Side-chain swaps in an antibody Fv against a BolA family transcriptional regulator

The starting design is an antibody Fv whose heavy chain (HC) rests mainly against a helix of the target, a BolA family transcriptional regulator, while its light chain (LC) lies across the target's strands. All structures and outcomes here come from a structural model, so they are plausible predictions that no experiment has checked.

Target sequence: MSKTGEKRQGDPGADPGAELRRRLEAALRPCRLEVLDEGHLHLGHAAAGRGHYRVRIVAEAFRGLPPLERHRRVYAAAGDLLPGRIHALAVEARSPEEA

Starting design: VH: QVQLVQSGAEVKKPGSSVKVSCKASGGGFSDYKMHWVRQAPGQGLEWMGEIFAGLDTTDYNQRFKGRVTITADESTSTAYMELSSLRSEDTAVYYCARDGDGSQIQVFAIWGQGTLVTVSS VL: DIVMTQTPLSLSVTPGQPASISCRSSQSLLDGFGFTKLHWYLQKPGQSPQLLIYEVSKRFSGVPDRFSGSGSGTDFTLKISRVEAEDVGVYYCMQSLNFPYTFGQGTKLEIK

Binder residues are marked HC or LC and numbered sequentially along each chain; unmarked residues are the target's. HC Asp31, HC Tyr32, HC Phe52 and HC Leu55 cover a helical patch of Pro67, Leu68, His71 and Tyr75. On the strands, LC Phe33 spreads over the surface around Leu33 and Val58, while salt bridges join LC Asp31 to Arg56, LC Lys37 to Glu92 and LC Glu55 to Arg94. Each trial is compared with the baseline, the best design up to that point.

Trial 1. Problem: What does HC Asp31→Phe do in CDR-H1? Solution: It is predicted to be severely damaging. The aspartate rests against Leu68, and their backbones share a hydrogen bond. With phenylalanine the complex cannot be modelled reliably, so contacts cannot explain the loss.

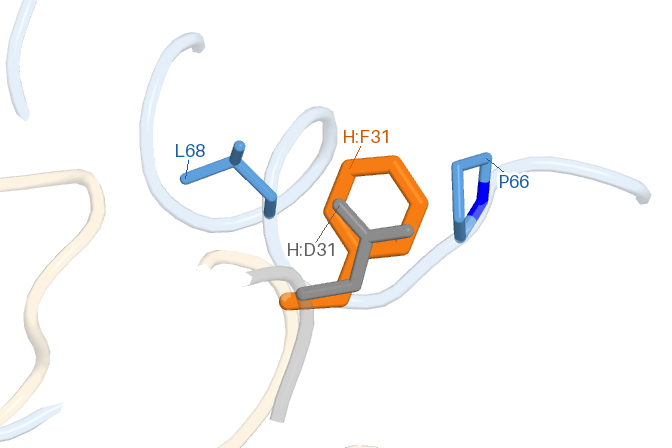
HC Asp31→Phe beside Pro66 and Leu68, with the old side chain gray, the new one orange and target residues blue. In every panel, a dashed line is a polar contact in that particular model; only those that persist from model to model count as bonds in the text.

Trial 2. Problem: How does LC Phe33→Trp fare in CDR-L1? Solution: Predicted binding is far weaker. Phenylalanine covers Arg32 to Glu34 on one strand and Arg56 to Val58 on another. The variant has no dependable placement, so it is only an inference that the larger indole fits poorly.

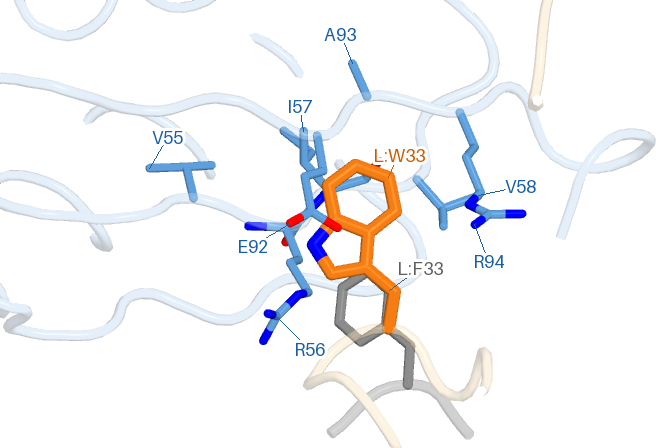
LC Phe33→Trp, overlaid on the baseline's pose, near Arg56, Ile57, Val58 and Arg94.

Trial 3. Problem: What follows from HC Leu55→Glu / LC Gly34→Trp? Solution: Predicted affinity is lower. The CDR-H2 leucine touches Leu68, His71 and Tyr75, whereas glutamate keeps only Leu68. LC position 34 merely grazes Arg32 either way. A carboxylate probably suits this largely nonpolar patch poorly, though either swap could be responsible.

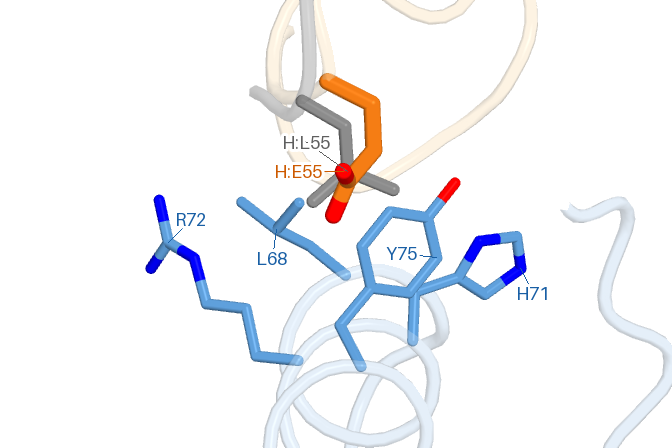
HC Leu55→Glu beside Leu68, His71, Arg72 and Tyr75.

Trial 4. Problem: What is the effect of HC Asp31→Pro? Solution: Predicted binding is much weaker. No convincing arrangement of the complex emerges. Proline restricts the backbone, which may disturb the loop shape that lets aspartate make its main-chain hydrogen bond with Leu68.

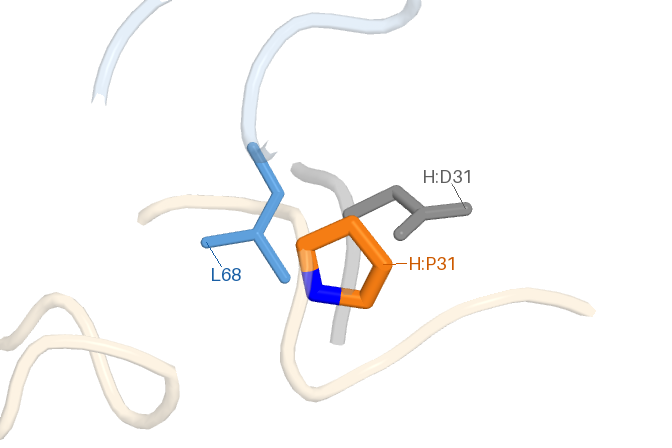
HC Asp31→Pro next to Leu68.

Trial 5. Problem: What happens with HC Phe52→Ser in CDR-H2? Solution: The swap is predicted to be damaging. The ring nestles against Pro67, Leu68 and His71, and without it the binder's position is uncertain. Small, polar serine presumably cannot replace that nonpolar surface.

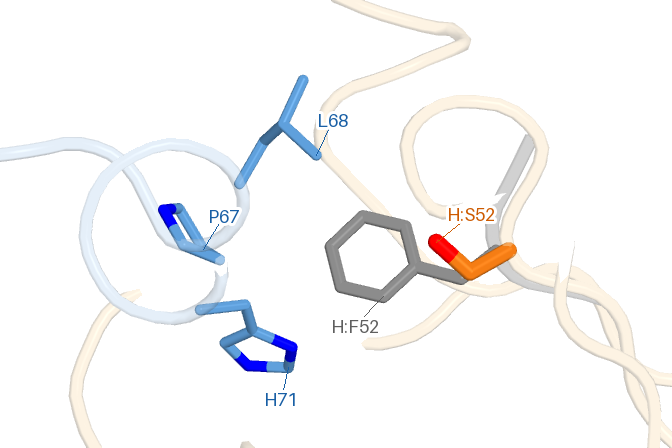
HC Phe52→Ser facing Pro67, Leu68 and His71.

Trial 6. Problem: How does LC Lys37→Arg / LC Glu55→Asp compare with the baseline? Solution: Its predicted affinity is lower. Both charges are preserved, yet the salt bridges from CDR-L1 to Glu92 and from CDR-L2 to Arg94 disappear. New contacts elsewhere do not compensate. These pairings seem to depend on reach and shape as well as charge.

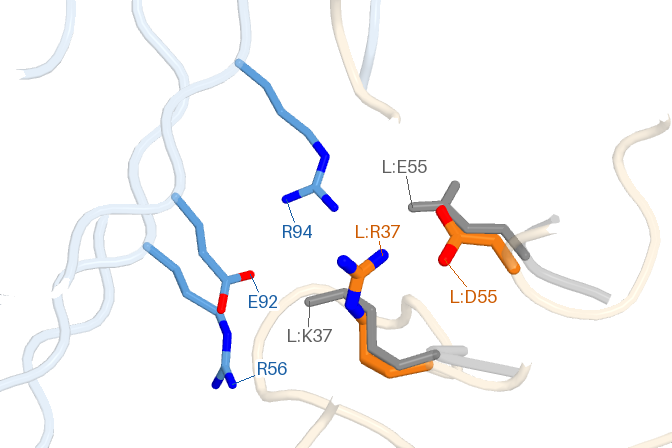
LC Lys37→Arg / LC Glu55→Asp among Arg56, Glu92 and Arg94.

Trial 7. Problem: What does HC Gln106→Asn / LC Asn98→Gln do? Solution: The pair is predicted to be advantageous, and both swaps enter the baseline. In CDR-L3, glutamine reaches Leu41, where asparagine had no lasting contact. The shortened CDR-H3 residue only brushes Arg54 and Glu92, and the backbone of LC Gly32 gains a hydrogen bond to Glu34. The extra reach toward Leu41 may help, but neither swap can be credited alone.

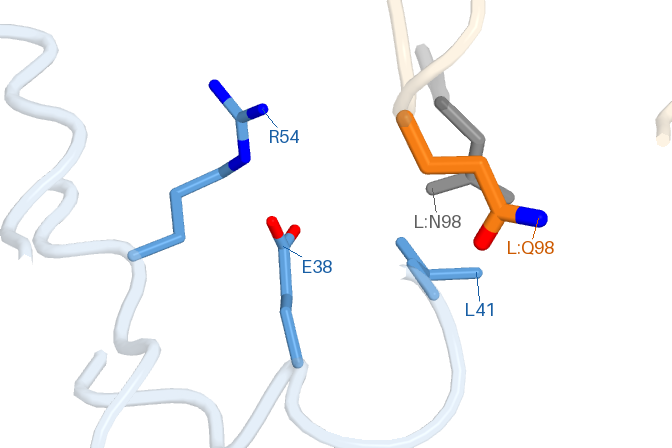
LC Asn98→Gln near Glu38, Leu41 and Arg54.

Trial 8. Problem: What comes of HC Leu55→Trp / HC Ile105→Leu? Solution: Predicted affinity is far lower. Tryptophan keeps Leu68 and His71 and adds Arg72 and Tyr75, while the CDR-H3 leucine meets Glu92 as isoleucine does. The contacts leave the loss unexplained.

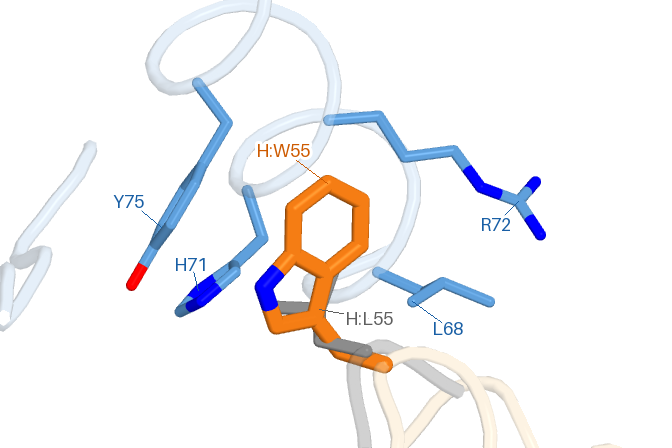
HC Leu55→Trp beside Leu68, His71, Arg72 and Tyr75.

Trial 9. Problem: How does HC Ile105→Val fare? Solution: Predicted binding is weaker. Isoleucine presses against Glu92, whereas valine, one carbon smaller, only skims Val91 and Glu92. HC Ser103 picks up Arg94, but apparently that does not offset the looser fit against the strand.

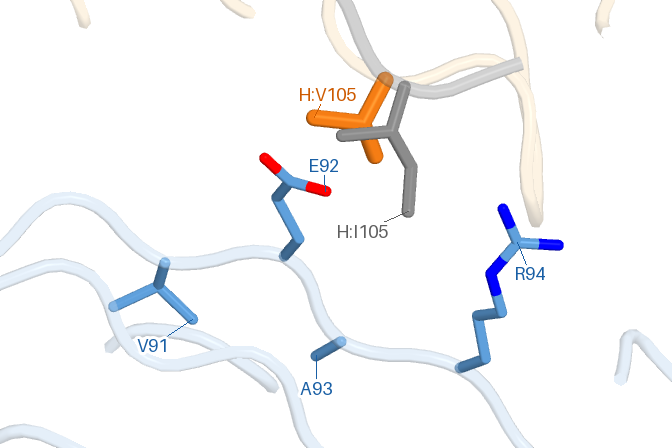
HC Ile105→Val along Val91, Glu92, Ala93 and Arg94.

Trial 10. Problem: What is the effect of HC Ser103→Leu in CDR-H3? Solution: It is predicted to be damaging. Serine hardly reaches Arg94 and Glu98, while leucine lies against both. Covering charged groups with a hydrocarbon may cost them water without supplying a polar partner.

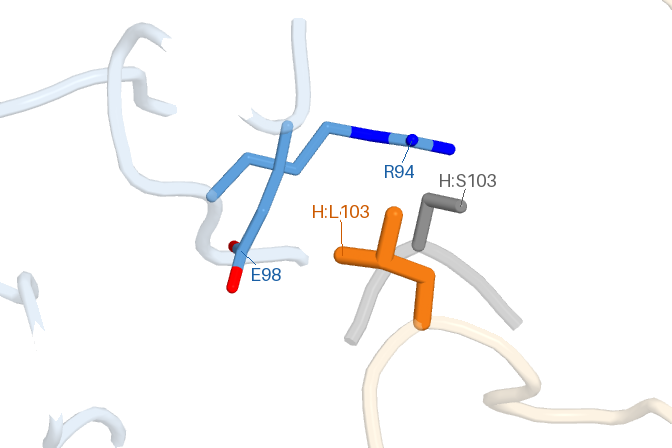
HC Ser103→Leu near Arg94 and Glu98.

Trial 11. Problem: What happens with HC Thr57→Ile in CDR-H2? Solution: It is predicted to be tolerated, with little change, and the baseline keeps threonine. Isoleucine turns a glancing contact with Tyr75 into fuller packing. A nonpolar side chain suits an aromatic neighbour, but here it brings no evident benefit.

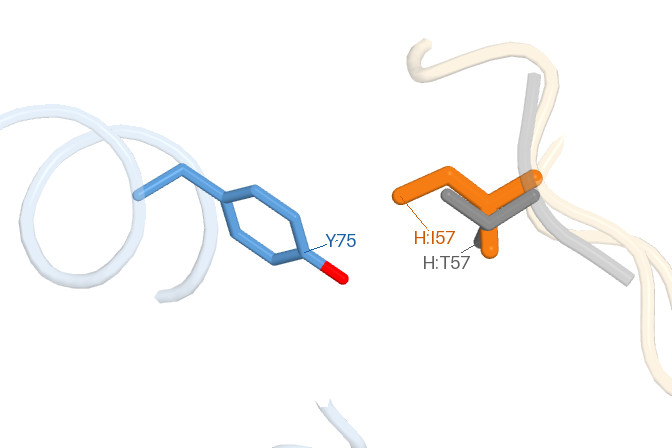
HC Thr57→Ile next to Tyr75.

Trial 12. Problem: What does HC Asp31→Phe do on the present baseline? Solution: Predicted affinity is lower. This time the complex can be modelled, with phenylalanine keeping the packing and backbone hydrogen bond at Leu68 and adding Pro66. These contacts do not reveal why aspartate is preferred.

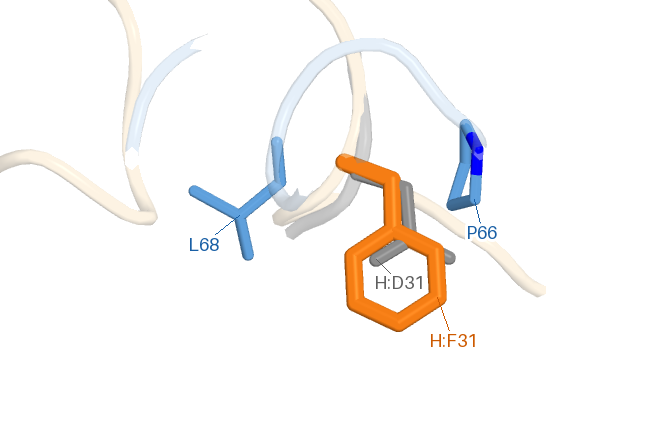
HC Asp31→Phe beside Pro66 and Leu68.

Trial 13. Problem: What follows from HC Phe52→Val / LC Gly32→Glu? Solution: Predicted binding is weaker. Valine loses Pro67 and scarcely meets Leu68 and His71. In CDR-L1, glutamate gives up glycine's backbone hydrogen bond to Glu34 and sets a negative charge against that acidic residue. Lost packing and repulsion could both contribute.

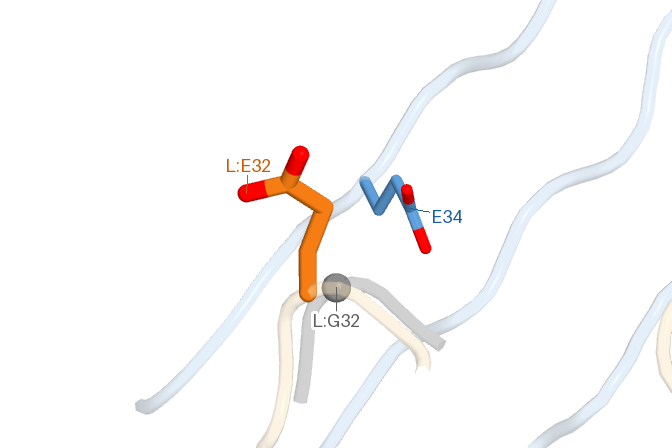
LC Gly32→Glu next to Glu34.

Trial 14. Problem: How does HC Asp59→His fare in CDR-H2? Solution: Predicted affinity is higher, and histidine joins the baseline. Aspartate only brushes His42, whereas histidine settles against Ala90, which LC Phe99 now touches too. A mostly neutral ring is plausibly a better neighbour for alanine's methyl group than a carboxylate is.

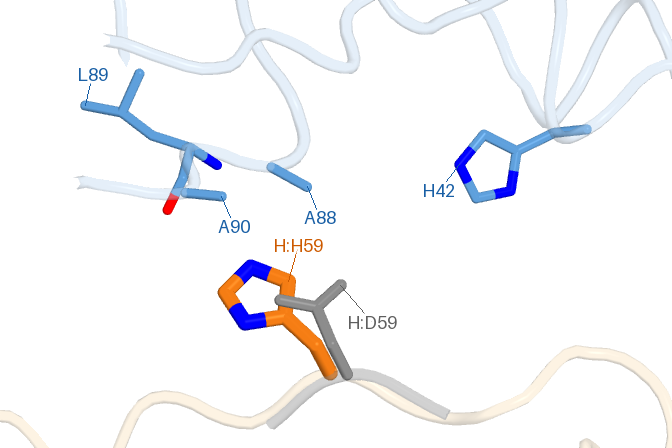
HC Asp59→His near His42, Ala88, Leu89 and Ala90.

Trial 15. Problem: What comes of HC His59→Trp / LC Phe99→Gln? Solution: The pair is predicted to be damaging. Tryptophan spreads over His42, His52 and Ala88 to Ala90, but the CDR-L3 glutamine leaves Ala90 and only grazes Leu41, His42 and Arg54. Losing the phenyl ring may outweigh the added coverage, or tryptophan may itself fit badly.

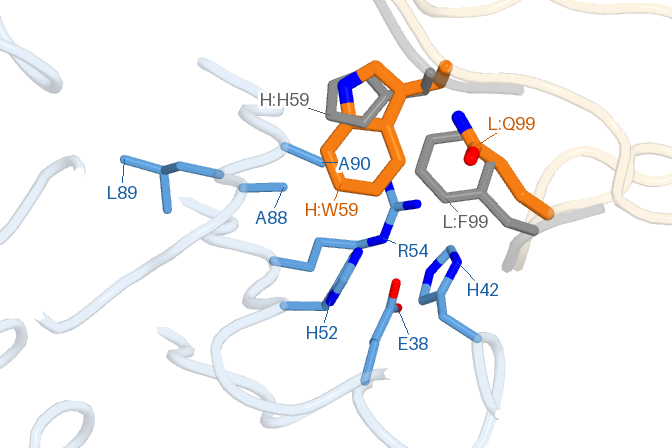
HC His59→Trp / LC Phe99→Gln around His42, His52, Arg54 and Ala88 to Ala90.

Trial 16. Problem: What is the effect of LC Asp31→Pro / LC Phe33→Tyr? Solution: Predicted binding is weaker. Proline still touches Arg56 but cannot form the salt bridge. Tyrosine keeps the ring's packing and trades the hydrogen bond to Arg32 for bonds to the backbone of Arg56 and Ile57. HC Asp31 also loses its hydrogen bond with Leu68. The missing salt bridge is a likely cause, though the trial does not isolate it.

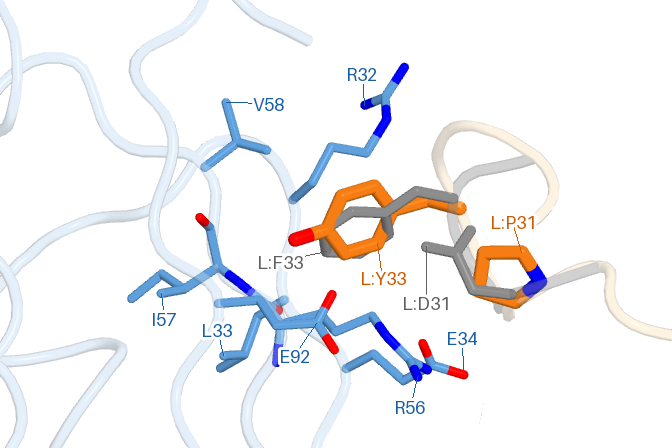
LC Asp31→Pro / LC Phe33→Tyr near Arg32 to Glu34, Arg56 to Val58 and Glu92.

Trial 17. Problem: What does LC Phe33→Ile do? Solution: Predicted binding is stronger, and the swap is kept. Isoleucine retains the backbone hydrogen bond to Arg32 and the packing against Arg32, Leu33, Glu34 and Arg56, while releasing Ile57 and Val58. Elsewhere, HC Leu55 leaves Tyr75 and LC Asp31 nears the like-charged Glu34. A compact side chain may sit more comfortably, but the contacts alone do not explain the gain.

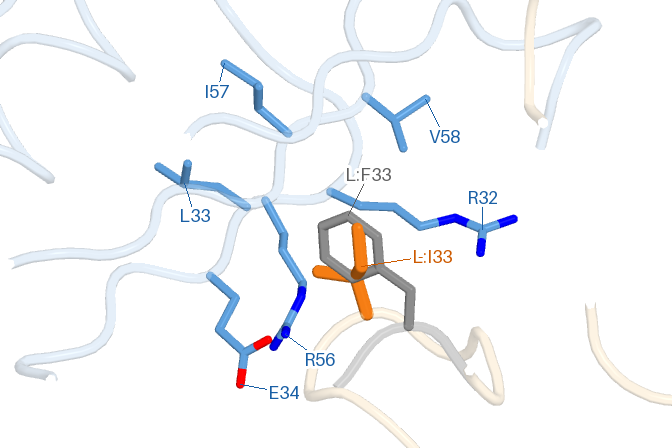
LC Phe33→Ile near Arg32 to Glu34 and Arg56 to Val58.

The best design overall carries HC Asp59→His / HC Gln106→Asn / LC Phe33→Ile / LC Asn98→Gln. Its predicted binding is far stronger than the starting design's, and its interface is modelled with confidence.

Final design: VH: QVQLVQSGAEVKKPGSSVKVSCKASGGGFSDYKMHWVRQAPGQGLEWMGEIFAGLDTTHYNQRFKGRVTITADESTSTAYMELSSLRSEDTAVYYCARDGDGSQINVFAIWGQGTLVTVSS VL: DIVMTQTPLSLSVTPGQPASISCRSSQSLLDGIGFTKLHWYLQKPGQSPQLLIYEVSKRFSGVPDRFSGSGSGTDFTLKISRVEAEDVGVYYCMQSLQFPYTFGQGTKLEIK

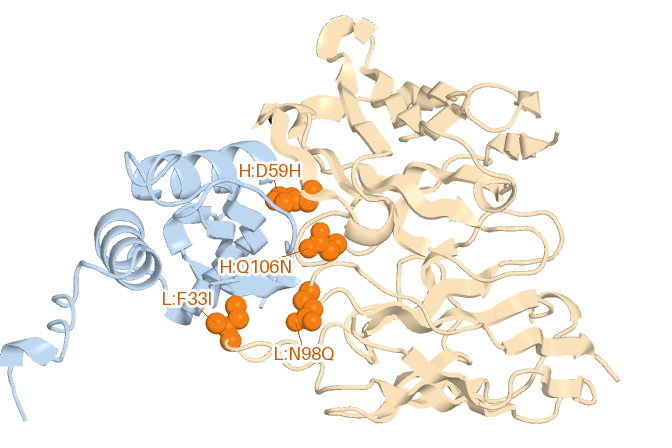
The whole final complex, with the target pale blue, the binder pale orange and side chains that differ from the start as orange spheres.

On the helix bearing Pro67, Leu68 and His71, the predictions favor the aromatic ring of HC Phe52 and the small, polar HC Asp31. They also lean toward the medium-sized, nonpolar HC Leu55, although its replacements are tested only in pairs. Around Ala90 they favor the ring of HC His59, accompanied by LC Phe99.

Elsewhere on the strands, they favor branched aliphatic side chains at LC Ile33 and HC Ile105, and designs that keep the salt bridges of LC Asp31, LC Lys37 and LC Glu55. LC Gln98, which reaches Leu41, is favored together with HC Asn106.

They argue against tryptophan at LC position 33, shrinking HC Phe52 or HC Ile105, placing leucine against Arg94 and Glu98, and probably adding an acid beside Glu34. Larger side chains often touch more of this target without raising predicted affinity, so fit and matching chemistry appear to matter more than coverage.